# A nanobody against a bacterial Mut7-C RNAse domain: arginines beside a greasy patch

This site poses two chemical problems at once. Part of the surface is crowded with arginines, which call for negative charge, and right beside them lies a patch of tryptophan, phenylalanine, leucine and isoleucine, which calls for nonpolar side chains. A binder has to satisfy both without putting the wrong group in the wrong place.

The target is the Mut7-C RNAse domain-containing protein from Bacteria, and the binder is a nanobody (VHH). Everything below, structures and outcomes alike, is a plausible but untested prediction from a structural model; nothing has been measured.

Target: MSKADVHKKKGFIADAMLGRLARWMRFLGYDVLYCRDIDDRELVRTARAEDRILLTRDRELTKRFSVSHLLIRSEDVREQLKEVLSAFPGDRSERRCMQCNTPIRDIRKREVEGLVPEYVYLHNSRFQQCPRCGRIYWEGSHTENISRLLRELGGDLEMD

Starting nanobody: QVQLQESGGGLVQPGGSLRLSCAASGLFNEILVMGWFRQAPGKEREFVAMILFLDDSADYADSVKGRFTISRDNGKNTVYLQMDSLKPEDTAVYYCAASTEYYSTFYYPEYYDSWGQGTQVTVSS

Numbering simply counts along each chain, so it won't match the usual antibody schemes. Each variant is built on the incumbent, the best design so far, and replaces it only if predicted to be better.

In the starting model, CDR1 faces target R20, R23 and R36. CDR2 leans on target W24 and L149. CDR3 reaches target R135 and W138, while its Y102 sits among target W24, F27, M98 and I146.

## CDR2 on the greasy patch, and the far end of CDR3

Swapping in L54Y is predicted to leave the nanobody a much weaker binder of the target. L54 is a CDR2 residue that rests against target W24 and L149. With tyrosine there, the model no longer settles on a clear placement for the side chain. A likely reason is that tyrosine is larger and carries a polar hydroxyl into a nonpolar spot. The incumbent stays.

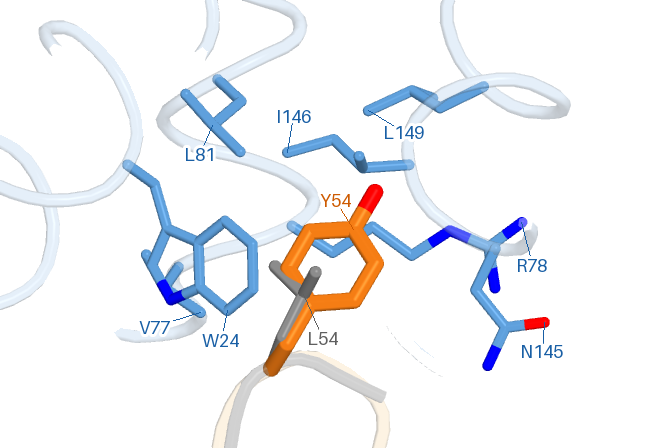
Close-up of L54Y, with the old side chain in gray, the new one in orange and target residues, including W24, R78, L81 and L149, in blue. Each close-up shows one of several predicted models, with close polar atoms joined by dashes; a bond that most other predictions lack is treated as absent in the text.

Our model estimates that Y111G leaves binding about unchanged. Y111, late in CDR3, lies against target P117 and W138, and glycine gives up that contact. Elsewhere, the binder's L54 picks up target R78 and L150, and F106 reaches H142, while Y102 loses F27. Those shifts may offset the missing ring, which suggests that Y111 contributes little here. The incumbent is kept.

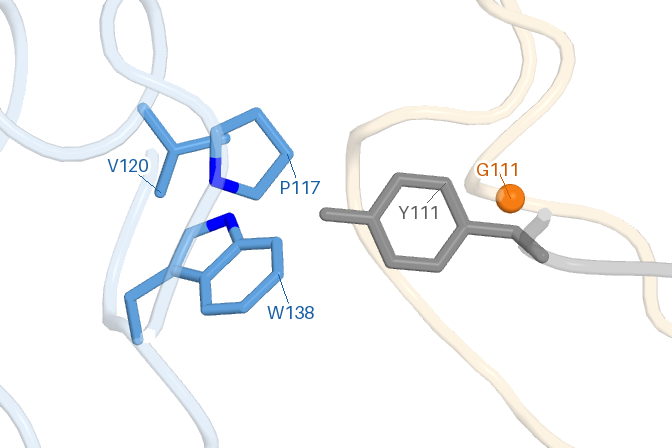
Close-up of Y111G, with target residues P117, V120 and W138.

If L54F is made, the nanobody is predicted to bind the target worse, though the drop is smaller than with L54Y. Phenylalanine still touches target W24 and L149, adds R78, L81 and L150, and gains a backbone hydrogen bond to R78. More contact does not mean a better prediction here. Since phenylalanine is nonpolar too, its bulk is the likelier problem. Leucine stays at 54.

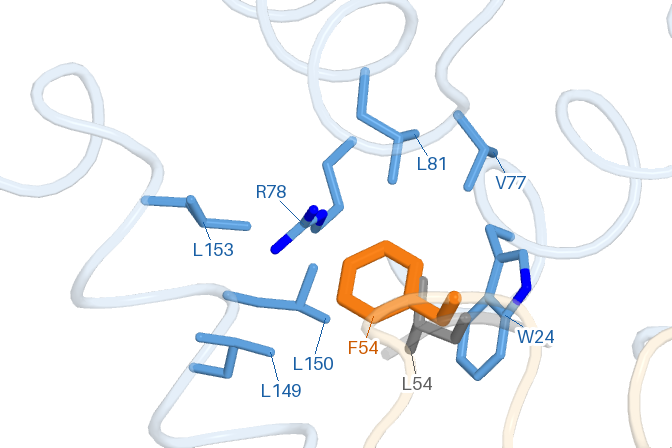
Close-up of L54F, with target residues including W24, R78, L81, L149 and L150.

## CDR1 among the arginines

The computed interface for E30D is likely better than the incumbent's. In CDR1, E30 forms salt bridges with target R23 and R36 and a hydrogen bond to Y34. Aspartate keeps all of these, lies against R23 and R36 as well, and adds a backbone hydrogen bond to R23. The same charge on a shorter side chain seems to fit more closely. E30D is carried forward.

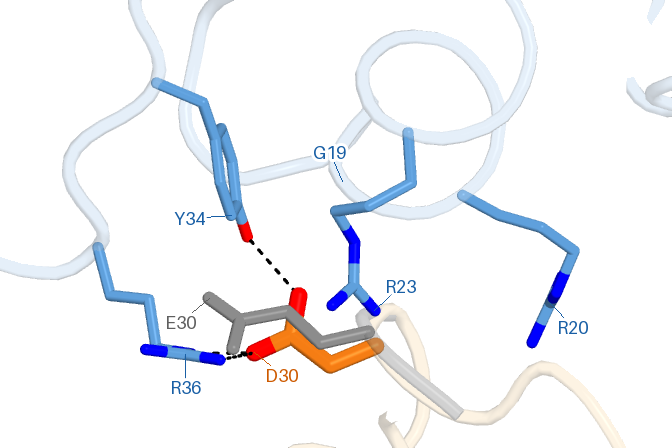
Close-up of E30D, with target residues G19, R20, R23, Y34 and R36.

The D30W variant shows sharply reduced predicted binding to the target. It replaces the aspartate that pairs with target R23 and R36, and the model finds no dependable position for the tryptophan. The plain inference is that a large, uncharged ring cannot stand in for a small acid beside arginines. D30 remains in the incumbent.

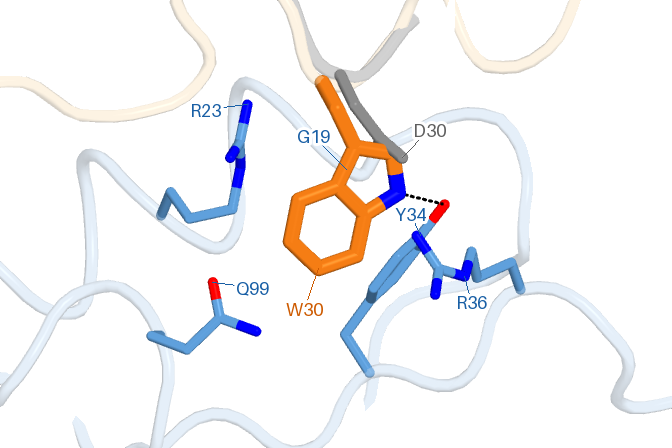
Close-up of D30W, with target residues G19, R23, Y34, R36 and Q99.

## CDR3 around Y119 and W138

Y111F is evaluated for its effect on binding to the target, and the predicted call is neutral. In the current incumbent, Y111 rests against target Y119 and W138, and phenylalanine does the same without the hydroxyl. The binder's Y103 also gains contact with W138. The hydroxyl probably matters little at this position. The incumbent does not change.

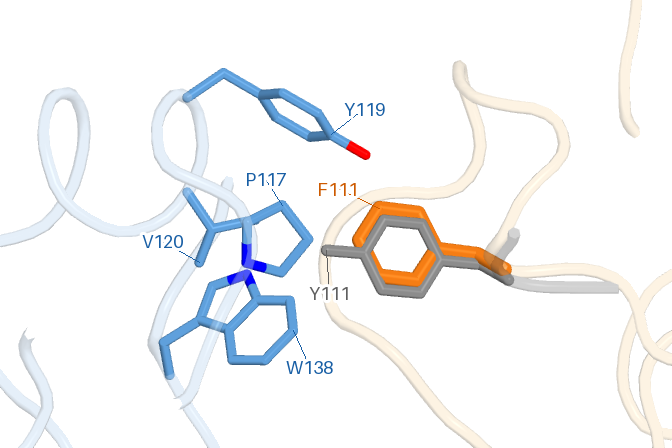
Close-up of Y111F, with target residues P117, Y119, V120 and W138.

Swapping in E110W is predicted to leave the nanobody a far weaker binder of the target. Next door to Y111, E110 makes a hydrogen bond to target Y119. Tryptophan loses it and finds no lasting contact of its own. Trading a charged side chain for a bulky, mostly nonpolar one probably costs more than that single bond, but the contacts show nothing further. E110 stays.

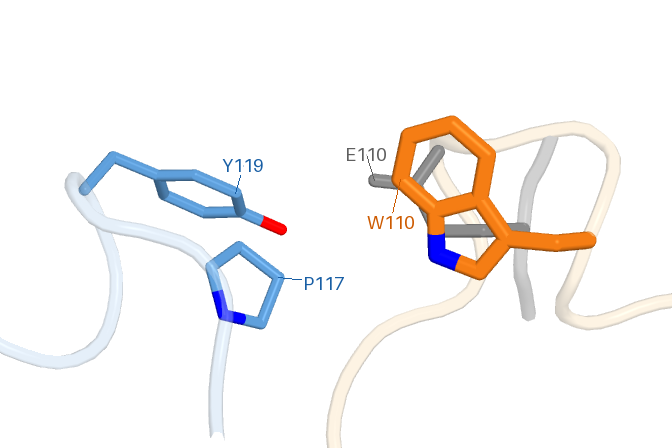
Close-up of E110W, with target residues P117 and Y119.

Our model estimates that S104G boosts binding. S104, in the middle of CDR3, has a side chain that hydrogen-bonds to the backbone of target W138 and rests against that residue. Glycine drops the bond and only grazes W138, G140 and S141.

Other binder residues shift as well. N29 gains a hydrogen bond to the backbone of target A16, D30 meets G19, and L32 meets M98. On the other side of the ledger, D30 loses its backbone bond to R23 and its bond to Y34, and Y108 leaves Y119. Glycine's small size may allow this resettling, but the contacts don't fully explain the gain. S104G joins the incumbent.

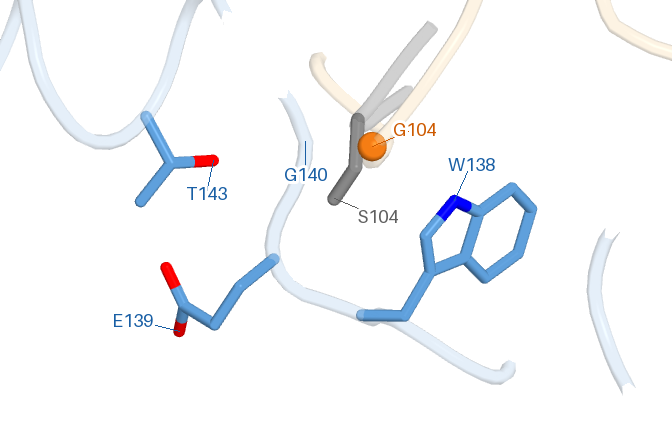
Close-up of S104G, with target residues W138, E139, G140 and T143.

## CDR1 revisited

If D30K is made, the nanobody is predicted to bind the target far worse. The aspartate lies against target G19, R23, Y34 and R36, with salt bridges to R23 and R36. Lysine reverses the charge, and the model cannot place it with any confidence. Positive charge facing arginines should repel, which is reason enough to expect trouble. D30 is retained.

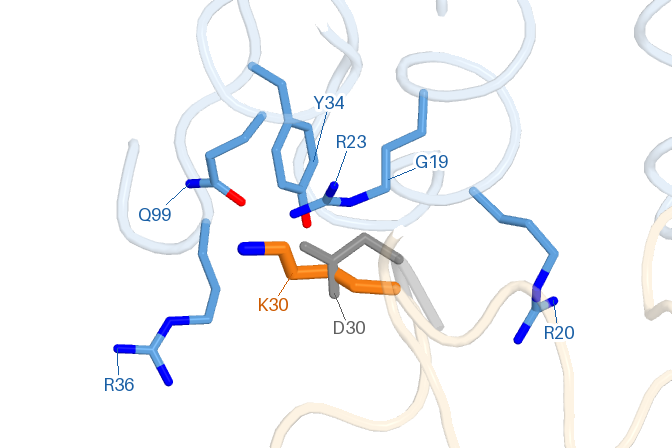
Close-up of D30K, with target residues including R20, R23, Y34 and R36.

The computed interface for F28Y is likely worse than the incumbent's. F28, also in CDR1, makes only slight contact with target R20, while the tyrosine variant has a backbone hydrogen bond to it. D30 regains its bond to Y34, Y103 gains a backbone bond to W138, and Y108 touches Y119. Against that, N29 loses its bond to A16, D30 loses G19, and L54 loses its backbone bond to R78. This mixed picture doesn't clearly explain the drop. F28 stays.

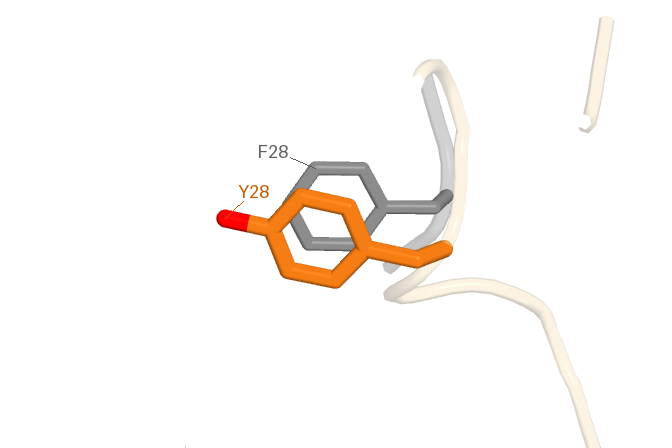
Close-up of F28Y, where no target residue is close enough to be drawn.

The I31S variant shows reduced predicted binding to the target. I31 touches target R20 through a backbone hydrogen bond, and serine keeps it. The losses are in neighboring binder residues: L27 comes away from R36, and N29 from both A16 and M17. F28 does gain A16 and M17, and Y108 gains Y119. Serine is smaller and more polar than isoleucine, so the harm may come from weaker support for the loop. The incumbent keeps I31.

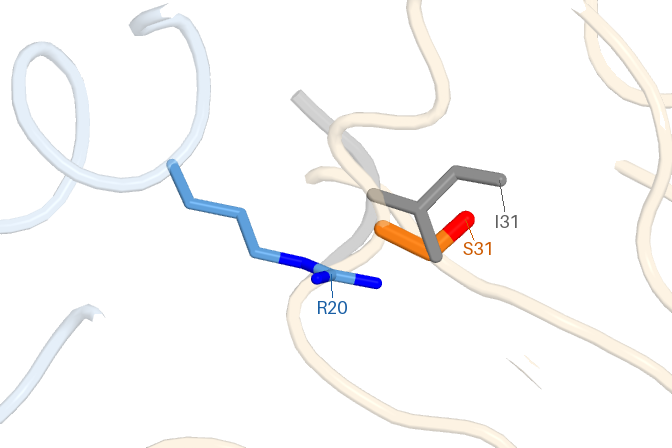
Close-up of I31S, with target residue R20.

D30E is evaluated for its effect on binding to the target, and the predicted call is unfavorable. This restores the original glutamate, now alongside S104G. The salt bridges to target R23 and R36 survive and the hydrogen bond to Y34 returns, but D30's contacts with G19 and R23 go. N29 also loses A16, L54 its backbone bond to R78, and T100 its contact with R23. Charge alone is evidently not enough, and the longer acid again looks like the poorer fit. D30 holds its place.

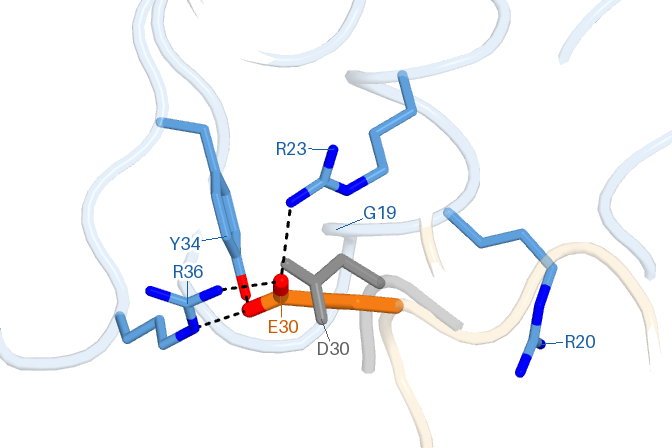
Close-up of D30E, with target residues G19, R20, R23, Y34 and R36.

## CDR3 beside R135

Swapping in E101D is predicted to leave the nanobody a stronger binder of the target. E101, early in CDR3, forms salt bridges with target R23 and R135 and a hydrogen bond to Y137. Aspartate gives up R23 but keeps R135 and Y137, and adds a hydrogen bond to Q99. Its neighbor T100 also bonds to Q99, through both backbone and side chain. The shorter acid seems to trade one charged contact for a better set of polar ones. E101D is carried forward.

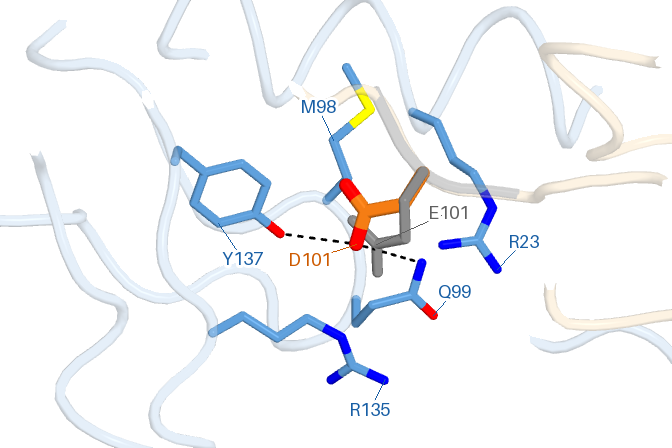
Close-up of E101D, with target residues R23, M98, Q99, R135 and Y137.

## R20 and W138 from the binder's side

Our model estimates that F53Y leaves binding about unchanged. F53, in CDR2, lies against target R20, and so does tyrosine. D30 gains a hydrogen bond to Y34, while N29 loses A16 and D30 loses G19. Both side chains offer R20 an aromatic ring, which probably explains the tie. The incumbent keeps F53.

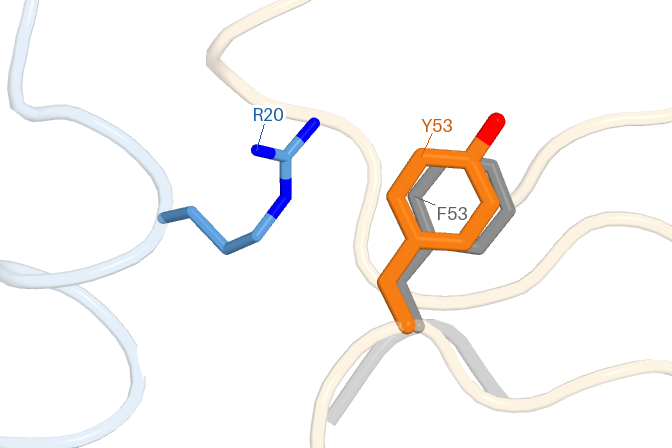
Close-up of F53Y, with target residue R20.

If T105R is made, the nanobody is predicted to bind the target about equally well. T105, in CDR3, rests against target W138, whereas arginine lies against Y119 instead. Y103 gains a backbone bond to W138, and Y108 reaches V120. One modest contact seems to replace another, so T105 stays.

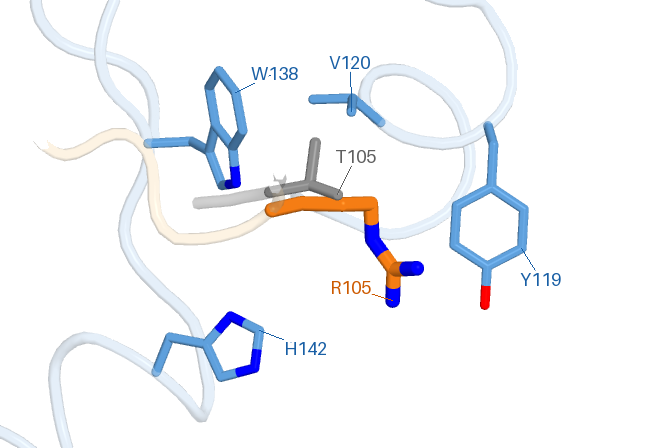
Close-up of T105R, with target residues Y119, V120, W138 and H142.

The overall best design is therefore the starting nanobody with E30D, S104G and E101D, and it is predicted to bind far better than the start.

Final nanobody: QVQLQESGGGLVQPGGSLRLSCAASGLFNDILVMGWFRQAPGKEREFVAMILFLDDSADYADSVKGRFTISRDNGKNTVYLQMDSLKPEDTAVYYCAASTDYYGTFYYPEYYDSWGQGTQVTVSS

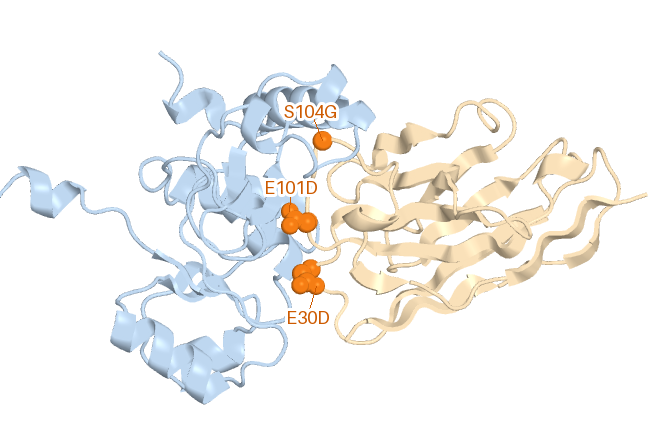
The whole final complex, with the target in pale blue, the binder in pale orange and the side chains that differ from the start as orange spheres.

## What this target wants from a binder

The predictions favor short acids facing the arginines. At position 30, aspartate beats glutamate both before and after S104G, while lysine and tryptophan are far worse. At 101, aspartate beats glutamate, the only alternative tried, and keeps the salt bridge to target R135.

On the greasy patch, they favor leucine at 54 over either larger ring. Y102 also sits there, against target W24, F27, M98 and I146, but it is never varied, so its importance is only inferred from its contacts.

In CDR1, phenylalanine at 28 and isoleucine at 31 are favored over the more polar residues tried, though the contacts explain this poorly. In CDR3, glycine is favored over serine at 104, also without a full explanation, and E110 should not become tryptophan.

Positions 53, 105 and 111 look tolerant of the changes tried, so they are reasonable places to adjust other properties. What to avoid is positive charge or a bulky ring at position 30, extra bulk at 54, and the assumption that more contacts mean a better binder.